Target, para-aminobenzoate/anthranilate synthase glutamine amidotransferase from Bacillota (possibly one domain of it): MILMIDNYDSFTYNVVTYLNILKEKVVVKKNDEIKIDEIIKLNPEAIVISPGPKTPEESKISLEILKELQGKYPILGICLGHQVFAVSRGVEVVEGKRPMHGKMSEITHDGQGVFKNIPNPVTVMRYHSLVAKEDLFVDDKYNGMKITSRTSDGVIMGFRDKDMKIETVQFHPESVGTDFGLKMIENFLAEVRNDKN

Starting design, an 80-residue minibinder: NIEEEVKSIDPNADEETFEKEAEELLEKYKNSSDEVIEEVVRAFIKHFKDSEHLYNTLGVIGVFLKENGKMHLLKLFQQQ

Co-folded model of the target and the binder:
């Protein structure tokens, strides 16, 4: 069973739909409807953090999950969830140079994890004004955290911590405007189950 | 008529009964135009958006759209 944390965003509908297409049972909880001890009792196979309208600091249980449950459950973070992961690891989240409201970009990626067998470059849909700030990284790893994807102008579009089974993307794989988005979510589920680590 | 067909599905049915009835209703429209399928999908979202079956509804619709080559209609989930 997959736990879906809804940060009060209608894109949660599309994420859950993709999980259902992939034959997953999904339990959905809003970011103010469940506590850490209840999540532990529920004992999900993985946790998915939805997009959301507010800052990562205002994401309630989503931020607590990334602070307290990393390494206990595989985690997929989407848009806001990507930003929550960044903040949990001390990476600043700031206004980008251009707001992206329903705009597509090509990204390059590392071909691993969620990007396994995904064309490179690939077209993705974006709905965000905030971005993770890169200047804290000495290389592609920061406390075990790897940058997995970028736009051509350098915007960070994904993170991974392989040891903690954490994948995040700034873009929206659940959008029809993202090429291969369903496959990216399927790739995460394969990593949850250690299919070809 | 589409509205009344969708309303006939009991929002308080158990999960398996609800899913079966929703699947059967959607199957009736599998060969319909995008405009008719869009109308059916909008009716489902409208009538079950506040139901305990909201995510079951979305799942049944998503599987239906994928099986019938209509994944572009998932944009409707963003328009509520």
């Amino acid at each position: 069973m997959i736990l879906m944390i809804d940060n009060y965003d209608s894109f949660t509908y599309n994420v859950v739909t993709y999980l259902n297409i992939l034959k997953e049972k999904v339990v959905v909880k809003k970011n103010d409807e469940i506590k850490i001890d209840e999540i532990i009792k529920l004992n999900p196979e993985a946790i998915v953090i939805s997009p959301g309208p507010k800052t990562p600091e205002e994401s309630k249980i989503s931020l607590e999950i990334l602070k307290e449950l990393q390494g206990k459950y595989p985690i997929l973070g989407i848009c806001l969830g990507h930003q929550v992961f960044a903040v949990s690891r001390g990476v600043e989240v700031v206004e980008g140079k251009r707001p992206m409201h329903g705009k597509m970009s090509e990204i390059t990626h590392d071909g691993q994890g969620v990007f396994k067998n995904i064309p490179n470059p690939v077209t993705v849909m974006r709905y965000h004004s905030l971005v993770a700030k890169e200047d804290l990284f000495v290389d592609d790893k920061y406390n075990g955290m790897k940058i997995t994807s970028r736009t051509s102008d350098g915007v960070i579009m994904g993170f991974r911590d392989k040891d903690m089974k954490i994948e995040t993307v700034q873009f929206h794989p659940e959008s029809v405007g993202t090429d291969f988005g369903l496959k990216m979510i399927e790739n995460f589920l394969a990593e949850v189950r250690n299919d070809k680590n | 008529n589409i509205e009344e067909e969708v309303k006939s599905i009991d929002p308080n049915a158990d999960e398996e009964t609800f899913e079966k009835e929703a699947e059967e209703l959607l199957e009736k429209y599998k060969n319909s135009s995008d405009e008719v399928i869009e109308e059916v999908v909008r009716a489902f979202i409208k009538h079950f958006k506040d139901s305990e079956h909201l995510y079951n509804t979305l799942g049944v619709i998503g599987v239906f759209l994928k099986e019938n080559g209509k994944m572009h209609l998932l944009k409707l989930f963003q328009q509520q």

The target site is mostly helical, spanning Ser10 to Ile21 and including Leu182, with Asp6, Val28 and Lys30 on strands and Val176 in a loop. Nothing here is measured in a lab: structures are predicted, and each effect is judged from a computed interface score.

Every replacement is in the binder, and each mutant is built on and compared with the incumbent, the best design so far. The first incumbent is the starting design, which the prediction cannot place confidently on the target.

## Mutant 1

What happens with Gly59 to Leu and Val63 to Thr in helix 4, Phe77 to Gln in helix 5, and Gln80 to Ile at the tip?

Result: The mutant is inferior by the score. Neither design has a reliable pose, so contacts cannot explain why.

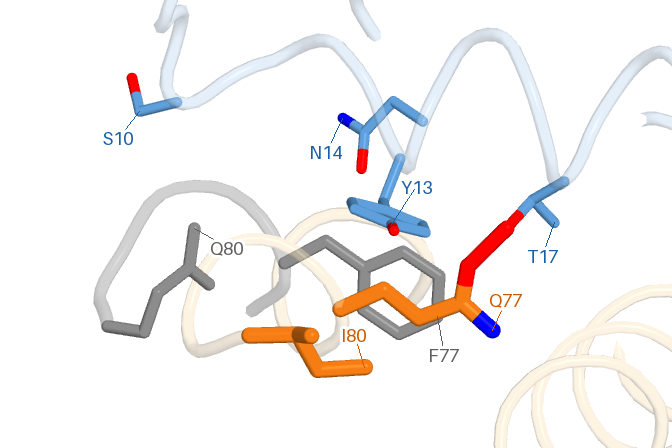
Phe77 to Gln and Gln80 to Ile near target Tyr13 and Asn14, with old side chains gray, new ones orange and target residues blue. Throughout, dashed lines are the polar contacts of just the one model drawn; the description keeps to bonds found in a majority of the models.

## Mutant 2

How do Leu54 to Phe and Tyr55 to Asp (helix 4) fare with Leu74 to Ile and Phe77 to Val (helix 5)?

Result: They come out behind in the prediction. Two aromatic rings are removed and one added, but placement remains too uncertain to assign a cause.

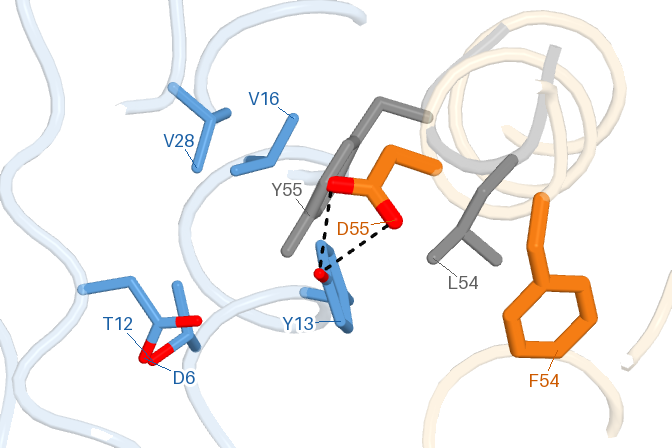
Tyr55 to Asp and Leu54 to Phe, with target Asp6, Tyr13 and Val28.

## Mutant 3

What does Val63 to Tyr do alone?

Result: Predicted binding is weaker. A large ring here does not help the binder find a definite pose.

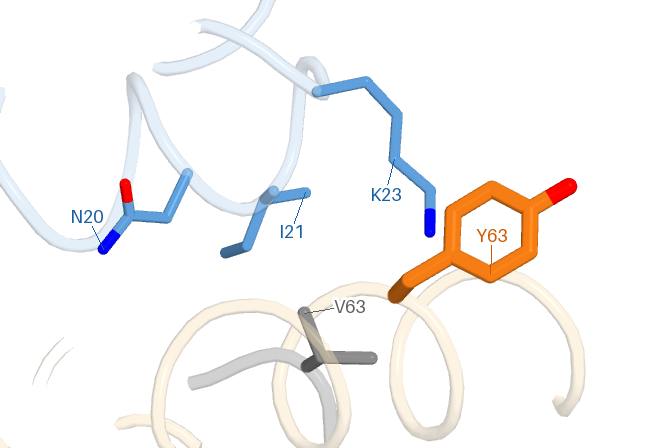
Val63 to Tyr, with target Asn20, Ile21 and Lys23.

## Mutant 4

What follows from Leu54 to Met, Ile61 to Val and Lys66 to Tyr in helix 4, plus Gln79 to Glu in the tail?

Result: Predicted affinity increases, and this mutant becomes the incumbent. A confident pose appears, with Met54 against target Tyr13 and Tyr66 against target Ile21 and Leu182. An aromatic ring plausibly suits that hydrophobic pair better than a charged lysine. Val61 and Glu79 make no consistent target contact, though no replacement is tested separately.

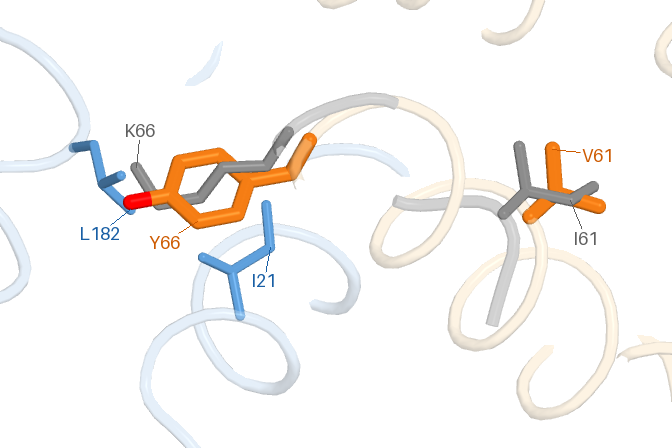
Lys66 to Tyr and Ile61 to Val, with target Ile21 and Leu182.

## Mutant 5

What is the effect of Val63 to Gly?

Result: The mutant is predicted to bind more weakly. Val63 rests on target Asn20 and Ile21, and without it the pose becomes uncertain. Glycine offers no side chain for packing and may also loosen the helix.

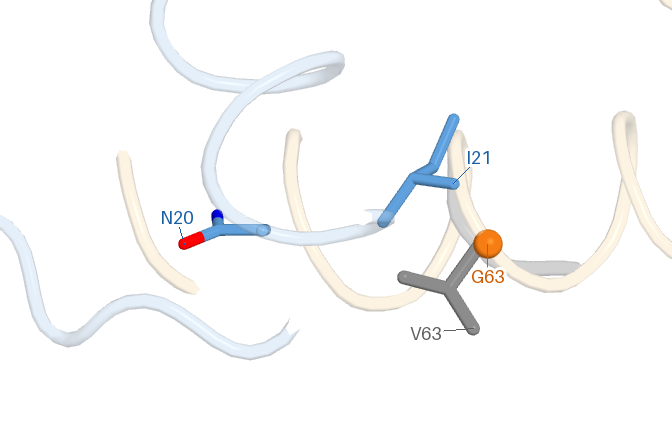
Val63 to Gly, with target Asn20 and Ile21.

## Mutant 6

How does the design respond to Tyr55 to Glu, Leu58 to Pro, Val63 to Thr and Lys75 to Ile?

Result: It falls far behind in the prediction, with no dependable pose. In the incumbent, Tyr55 lies against target Tyr13 and Val28, and Leu58 against Tyr13, while Lys75 has no stable contact. Added charge and a helix-breaking proline could each disrupt this packing.

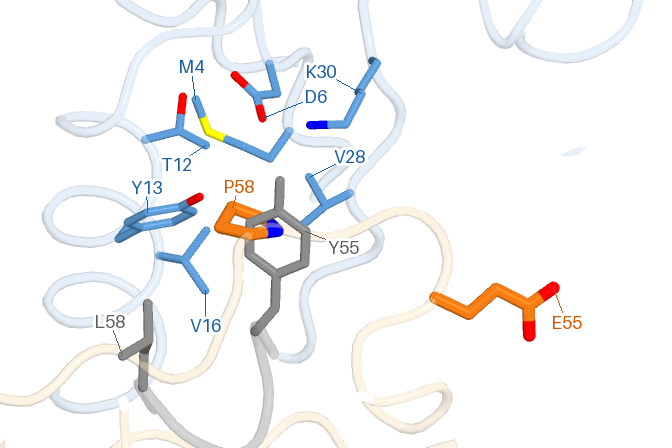
Tyr55 to Glu and Leu58 to Pro, overlaid on the incumbent's pose near target Tyr13 and Val28.

## Mutant 7

What about Met54 to Leu, Gly62 to Tyr, Leu74 to Met and Phe77 to Leu?

Result: Predicted binding is much weaker, and the binder cannot be placed reliably. Gly62, in helix 4, grazes target Thr17 and Ile21, so a tyrosine may not fit. Met54 and Phe77 on target Tyr13, and Leu74 on Thr17, change too, leaving the cause open.

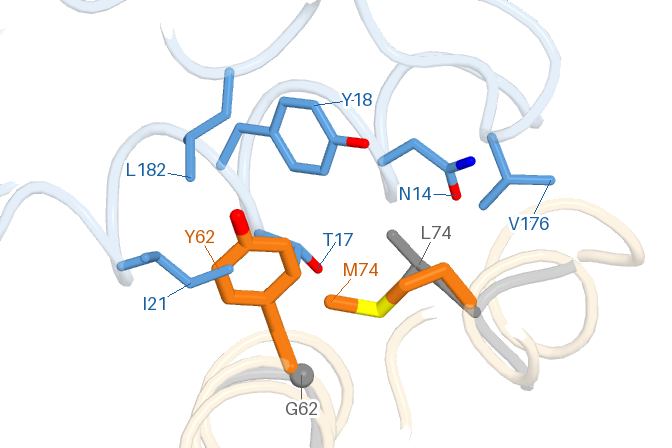
Gly62 to Tyr and Leu74 to Met, overlaid on the incumbent's pose near target Thr17 and Ile21.

## Mutant 8

Where do Tyr55 to His, Val63 to Ala and Gln78 to Pro lead?

Result: The mutant is far inferior by the score and lacks a clear pose. Two packing side chains shrink, and proline may distort helix 5 where Gln78 meets target Phe11.

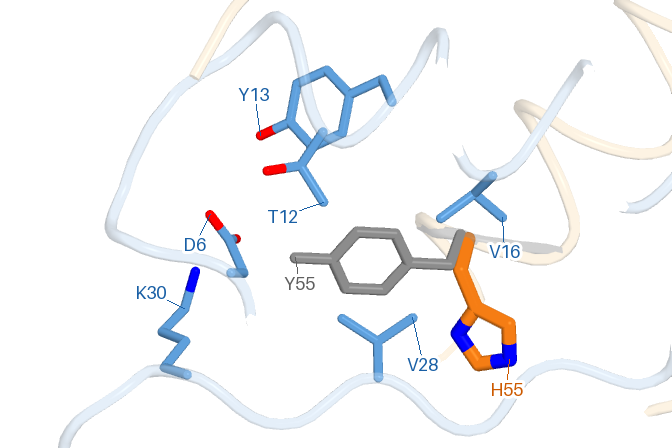
Tyr55 to His, overlaid on the incumbent's pose near target Asp6, Tyr13 and Val28.

## Mutant 9

In helix 5, what comes of Leu74 to His, Lys75 to Thr, Phe77 to Tyr and Gln78 to Arg?

Result: Predicted affinity decreases sharply, and the placement becomes unreliable. The side chains meeting target Thr17, Tyr13 and Phe11 all gain polarity or charge, which may be costly to bury.

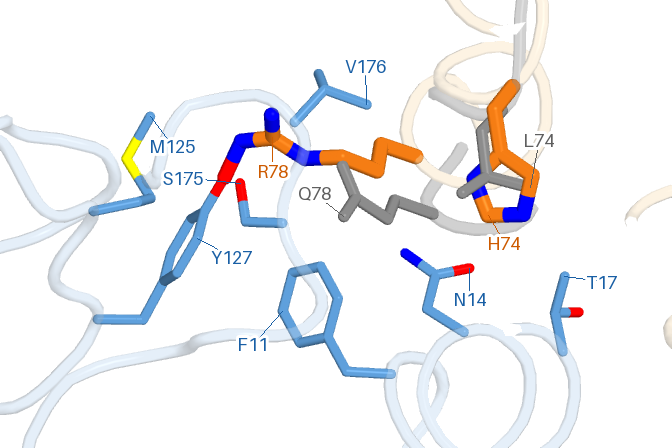
Gln78 to Arg and Leu74 to His, with target Phe11, Asn14 and Thr17.

## Mutant 10

How do Leu58 to Lys, Phe77 to Leu and Gln78 to Asn perform?

Result: The mutant is predicted to bind far more weakly, without a settled pose. Of two hydrophobic partners of target Tyr13, one becomes charged and the other loses its ring, while the side chain at target Phe11 shortens. Any of these could contribute.

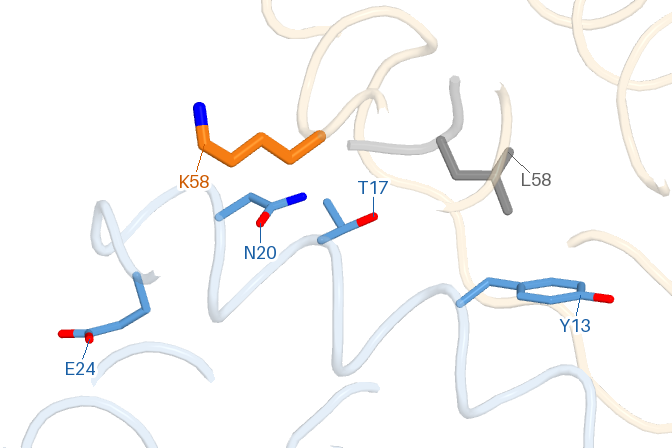
Leu58 to Lys, overlaid on the incumbent's pose near target Tyr13 and Thr17.

## Mutant 11

What does Gly59 to Lys do alone?

Result: The mutant is superior by the score and takes over as incumbent. Glycine only brushes target Asn20, whereas lysine packs against it. Binder Tyr55 also reaches target Val16, and Gln78 gains a hydrogen bond to target Asn14, suggesting that the whole binder settles a little differently.

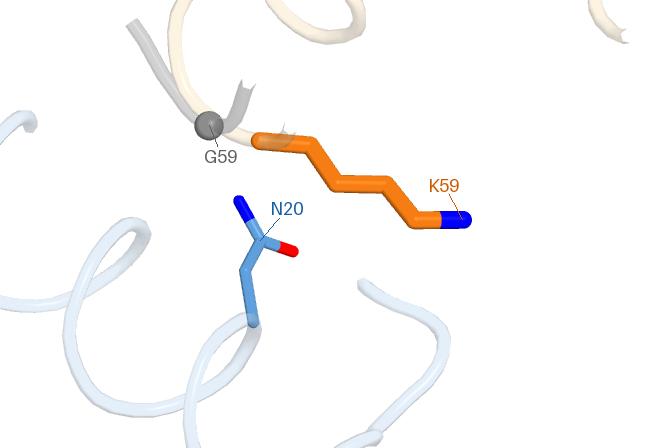
Gly59 to Lys, with target Asn20.

## Mutant 12

What happens with Tyr55 to Trp, Leu58 to Tyr, Lys59 to Phe and, in helix 5, Met71 to Leu?

Result: They come out far behind in the prediction, with no trustworthy pose. Three bulkier side chains may crowd target Tyr13, Val16 and Asn20. Met71, which lies against target Tyr18 and Ile21, is also exchanged.

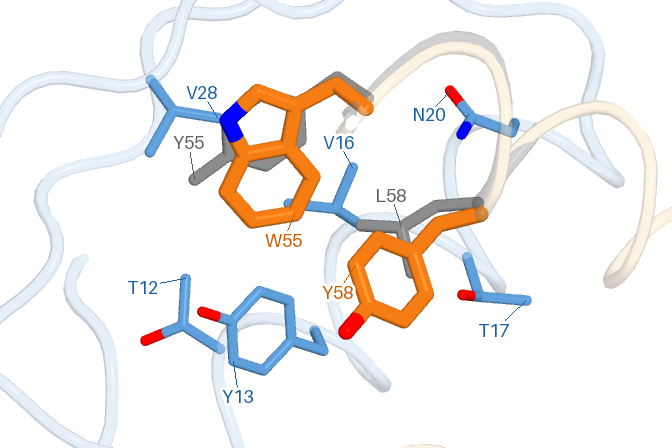
Tyr55 to Trp and Leu58 to Tyr, with target Tyr13, Val16 and Asn20.

## Mutant 13

And with Tyr55 to Trp, Leu58 to Phe, Met71 to Gln and Leu74 to Lys?

Result: Predicted binding is far weaker, and the pose is again uncertain. Besides the added bulk at target Tyr13, polar groups replace both hydrophobic partners of target Tyr18. Either change could be responsible.

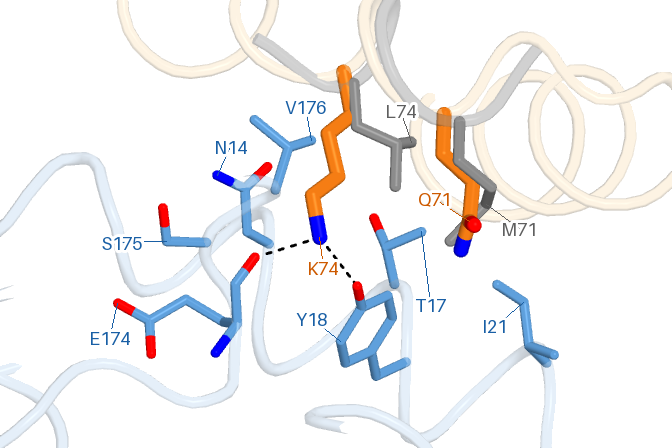
Leu74 to Lys and Met71 to Gln, with target Thr17, Tyr18 and Ile21.

## Mutant 14

What follows from His53 to Gln, in a loop, with Leu58 to Met and Lys59 to Gly?

Result: The mutant is predicted to bind much more tightly and is the new incumbent. Met58 keeps the packing on target Tyr13 and adds a backbone hydrogen bond to Thr17. Gly59 skims target Val16, Thr17 and Asn20, while position 53 still has no lasting contact.

Elsewhere, Tyr55 gains a hydrogen bond to target Asp6, Val63 gains packing on Asn20, and Met71 reaches Val176. Tyr55 leaves target Val16, Met71 leaves Ile21, and Leu74 leaves Thr17. Flexible methionine beside a tiny glycine may let the helix reseat, but no replacement is isolated, and lysine beats glycine while Leu58 is present.

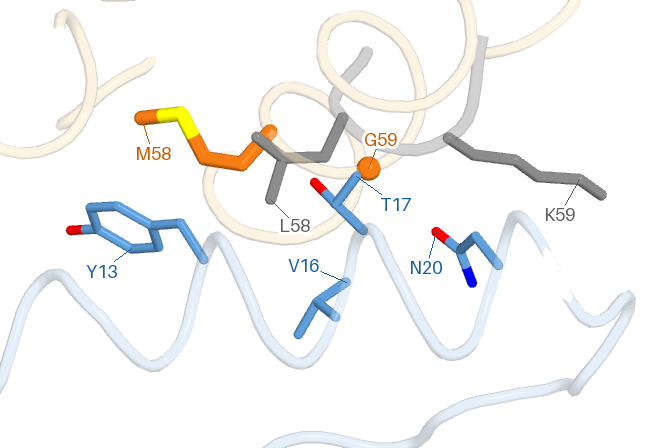
Leu58 to Met and Lys59 to Gly, with target Tyr13, Val16, Thr17 and Asn20.

## Mutant 15

What is the effect of Leu74 to Glu?

Result: Predicted affinity decreases greatly. Leucine packs against target Asn14 and Val176. Glutamate keeps Asn14 and hydrogen-bonds to it but loses Val176, and binder Met71 comes off target Tyr18. The new bond apparently cannot repay the lost hydrophobic packing and the cost of a partly buried charge.

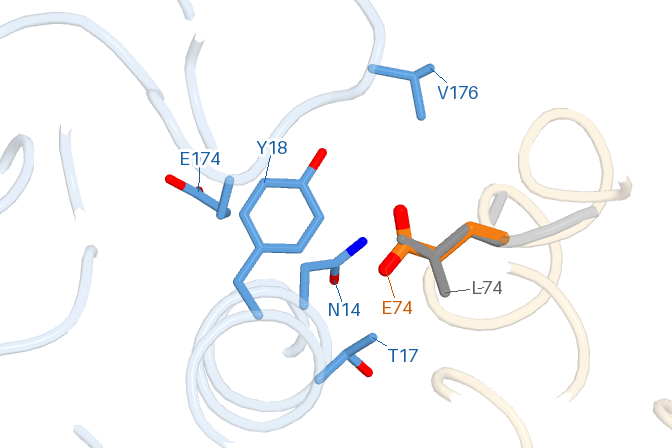
Leu74 to Glu, with target Asn14, Tyr18 and Val176.

## Mutant 16

How do Gly59 to Tyr, Gly62 to Tyr, Tyr66 to Glu and Phe77 to Leu fare?

Result: The mutant is greatly inferior by the score and has no firm placement. Rings replace both glycines facing target Thr17, and a charge replaces the ring on target Ile21 and Leu182. Crowding and lost packing are both plausible.

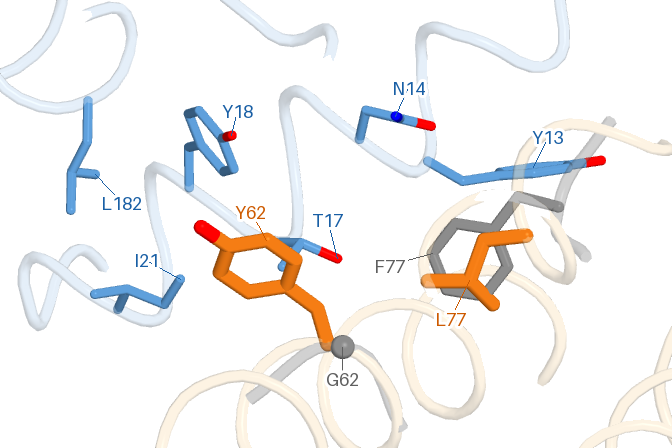
Phe77 to Leu and Gly62 to Tyr, overlaid on the incumbent's pose near target Tyr13 and Thr17.

## Mutant 17

What about Met54 to Ile, Tyr55 to Phe, Tyr66 to Trp and Leu74 to Val?

Result: Predicted binding is much weaker, with no convincing pose. Phenylalanine lacks the hydroxyl that can bond to target Asp6, and the other replacements reshape packing side chains. Hydrophobicity alone seems insufficient.

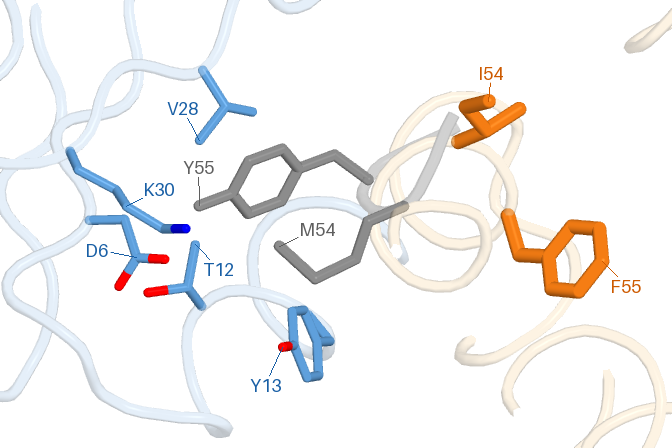
Tyr55 to Phe and Met54 to Ile, overlaid on the incumbent's pose near target Asp6 and Tyr13.

## Mutant 18

What comes of Met71 to Leu, Phe77 to Leu and Gln78 to Asn?

Result: The mutant comes out behind in the prediction. Leu77 still meets target Tyr13, and Asn78 keeps the hydrogen bonds to Ser10 and Asn14 but packs on Ser10 instead of Phe11. Leu71 loses target Tyr18 and hardly reaches Val176.

Binder Tyr66 picks up target Tyr18, but Met58 loses its bond to Thr17, and Leu74 leaves Asn14 and Val176. The shorter side chains seem to fill the interface less well.

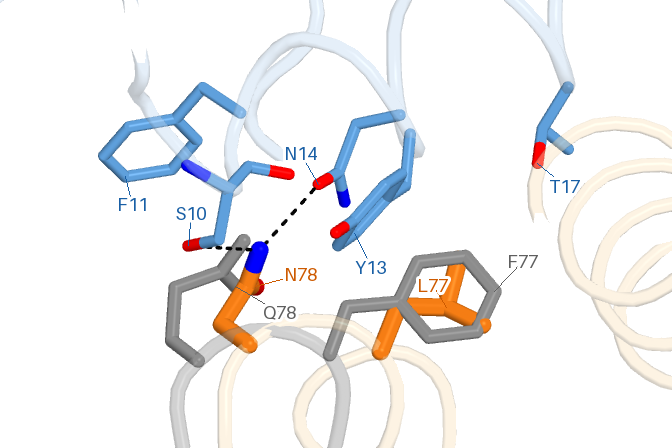
Gln78 to Asn and Phe77 to Leu, with target Ser10, Phe11, Tyr13 and Asn14.

## The final design

Mutant 14 is the overall best, far ahead of the start in the prediction and with a confident interface. It carries His53 to Gln, Leu54 to Met, Leu58 to Met, Ile61 to Val, Lys66 to Tyr and Gln79 to Glu, with position 59 back at glycine.

Final sequence: NIEEEVKSIDPNADEETFEKEAEELLEKYKNSSDEVIEEVVRAFIKHFKDSEQMYNTMGVVGVFLYENGKMHLLKLFQEQ

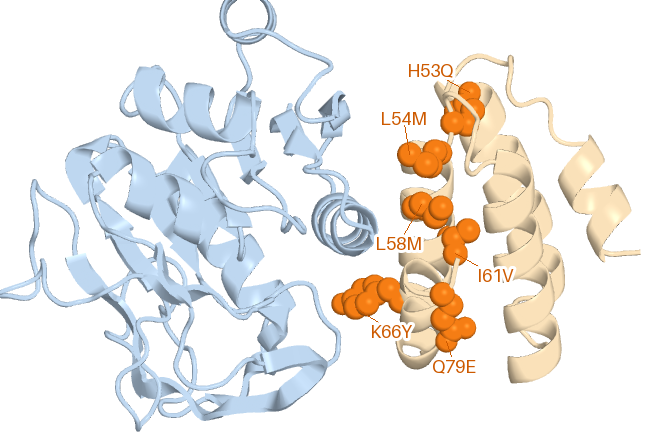
The final complex, with the target pale blue, the binder pale orange and side chains that differ from the start as orange spheres.

## What this target wants

The predictions favor binder helices 4 and 5 presenting a closely fitted, largely hydrophobic face. Met54, Tyr55, Met58 and Phe77 surround target Tyr13. Medium-sized Val63 meets target Asn20 and Ile21, aromatic Tyr66 covers Ile21 and Leu182, long Met71 spans Tyr18 and Val176, and nonpolar Leu74 meets Asn14 and Val176.

The favored polar contacts come with packing. Tyr55 hydrogen-bonds to target Asp6 while lying on Val28, and Gln78 bonds to Ser10 and Asn14 while reaching Phe11. Met58 adds its backbone bond to Thr17.

Single replacements argue against glycine or tyrosine at binder position 63 and glutamate at 74. Combined replacements suggest, less firmly, avoiding helix prolines, rings at 58, 59 and 62, and charges at the hydrophobic contacts. Position 59 appears to depend on its neighbors, with lysine favored alongside Leu58 and glycine present alongside Met58 in the best design.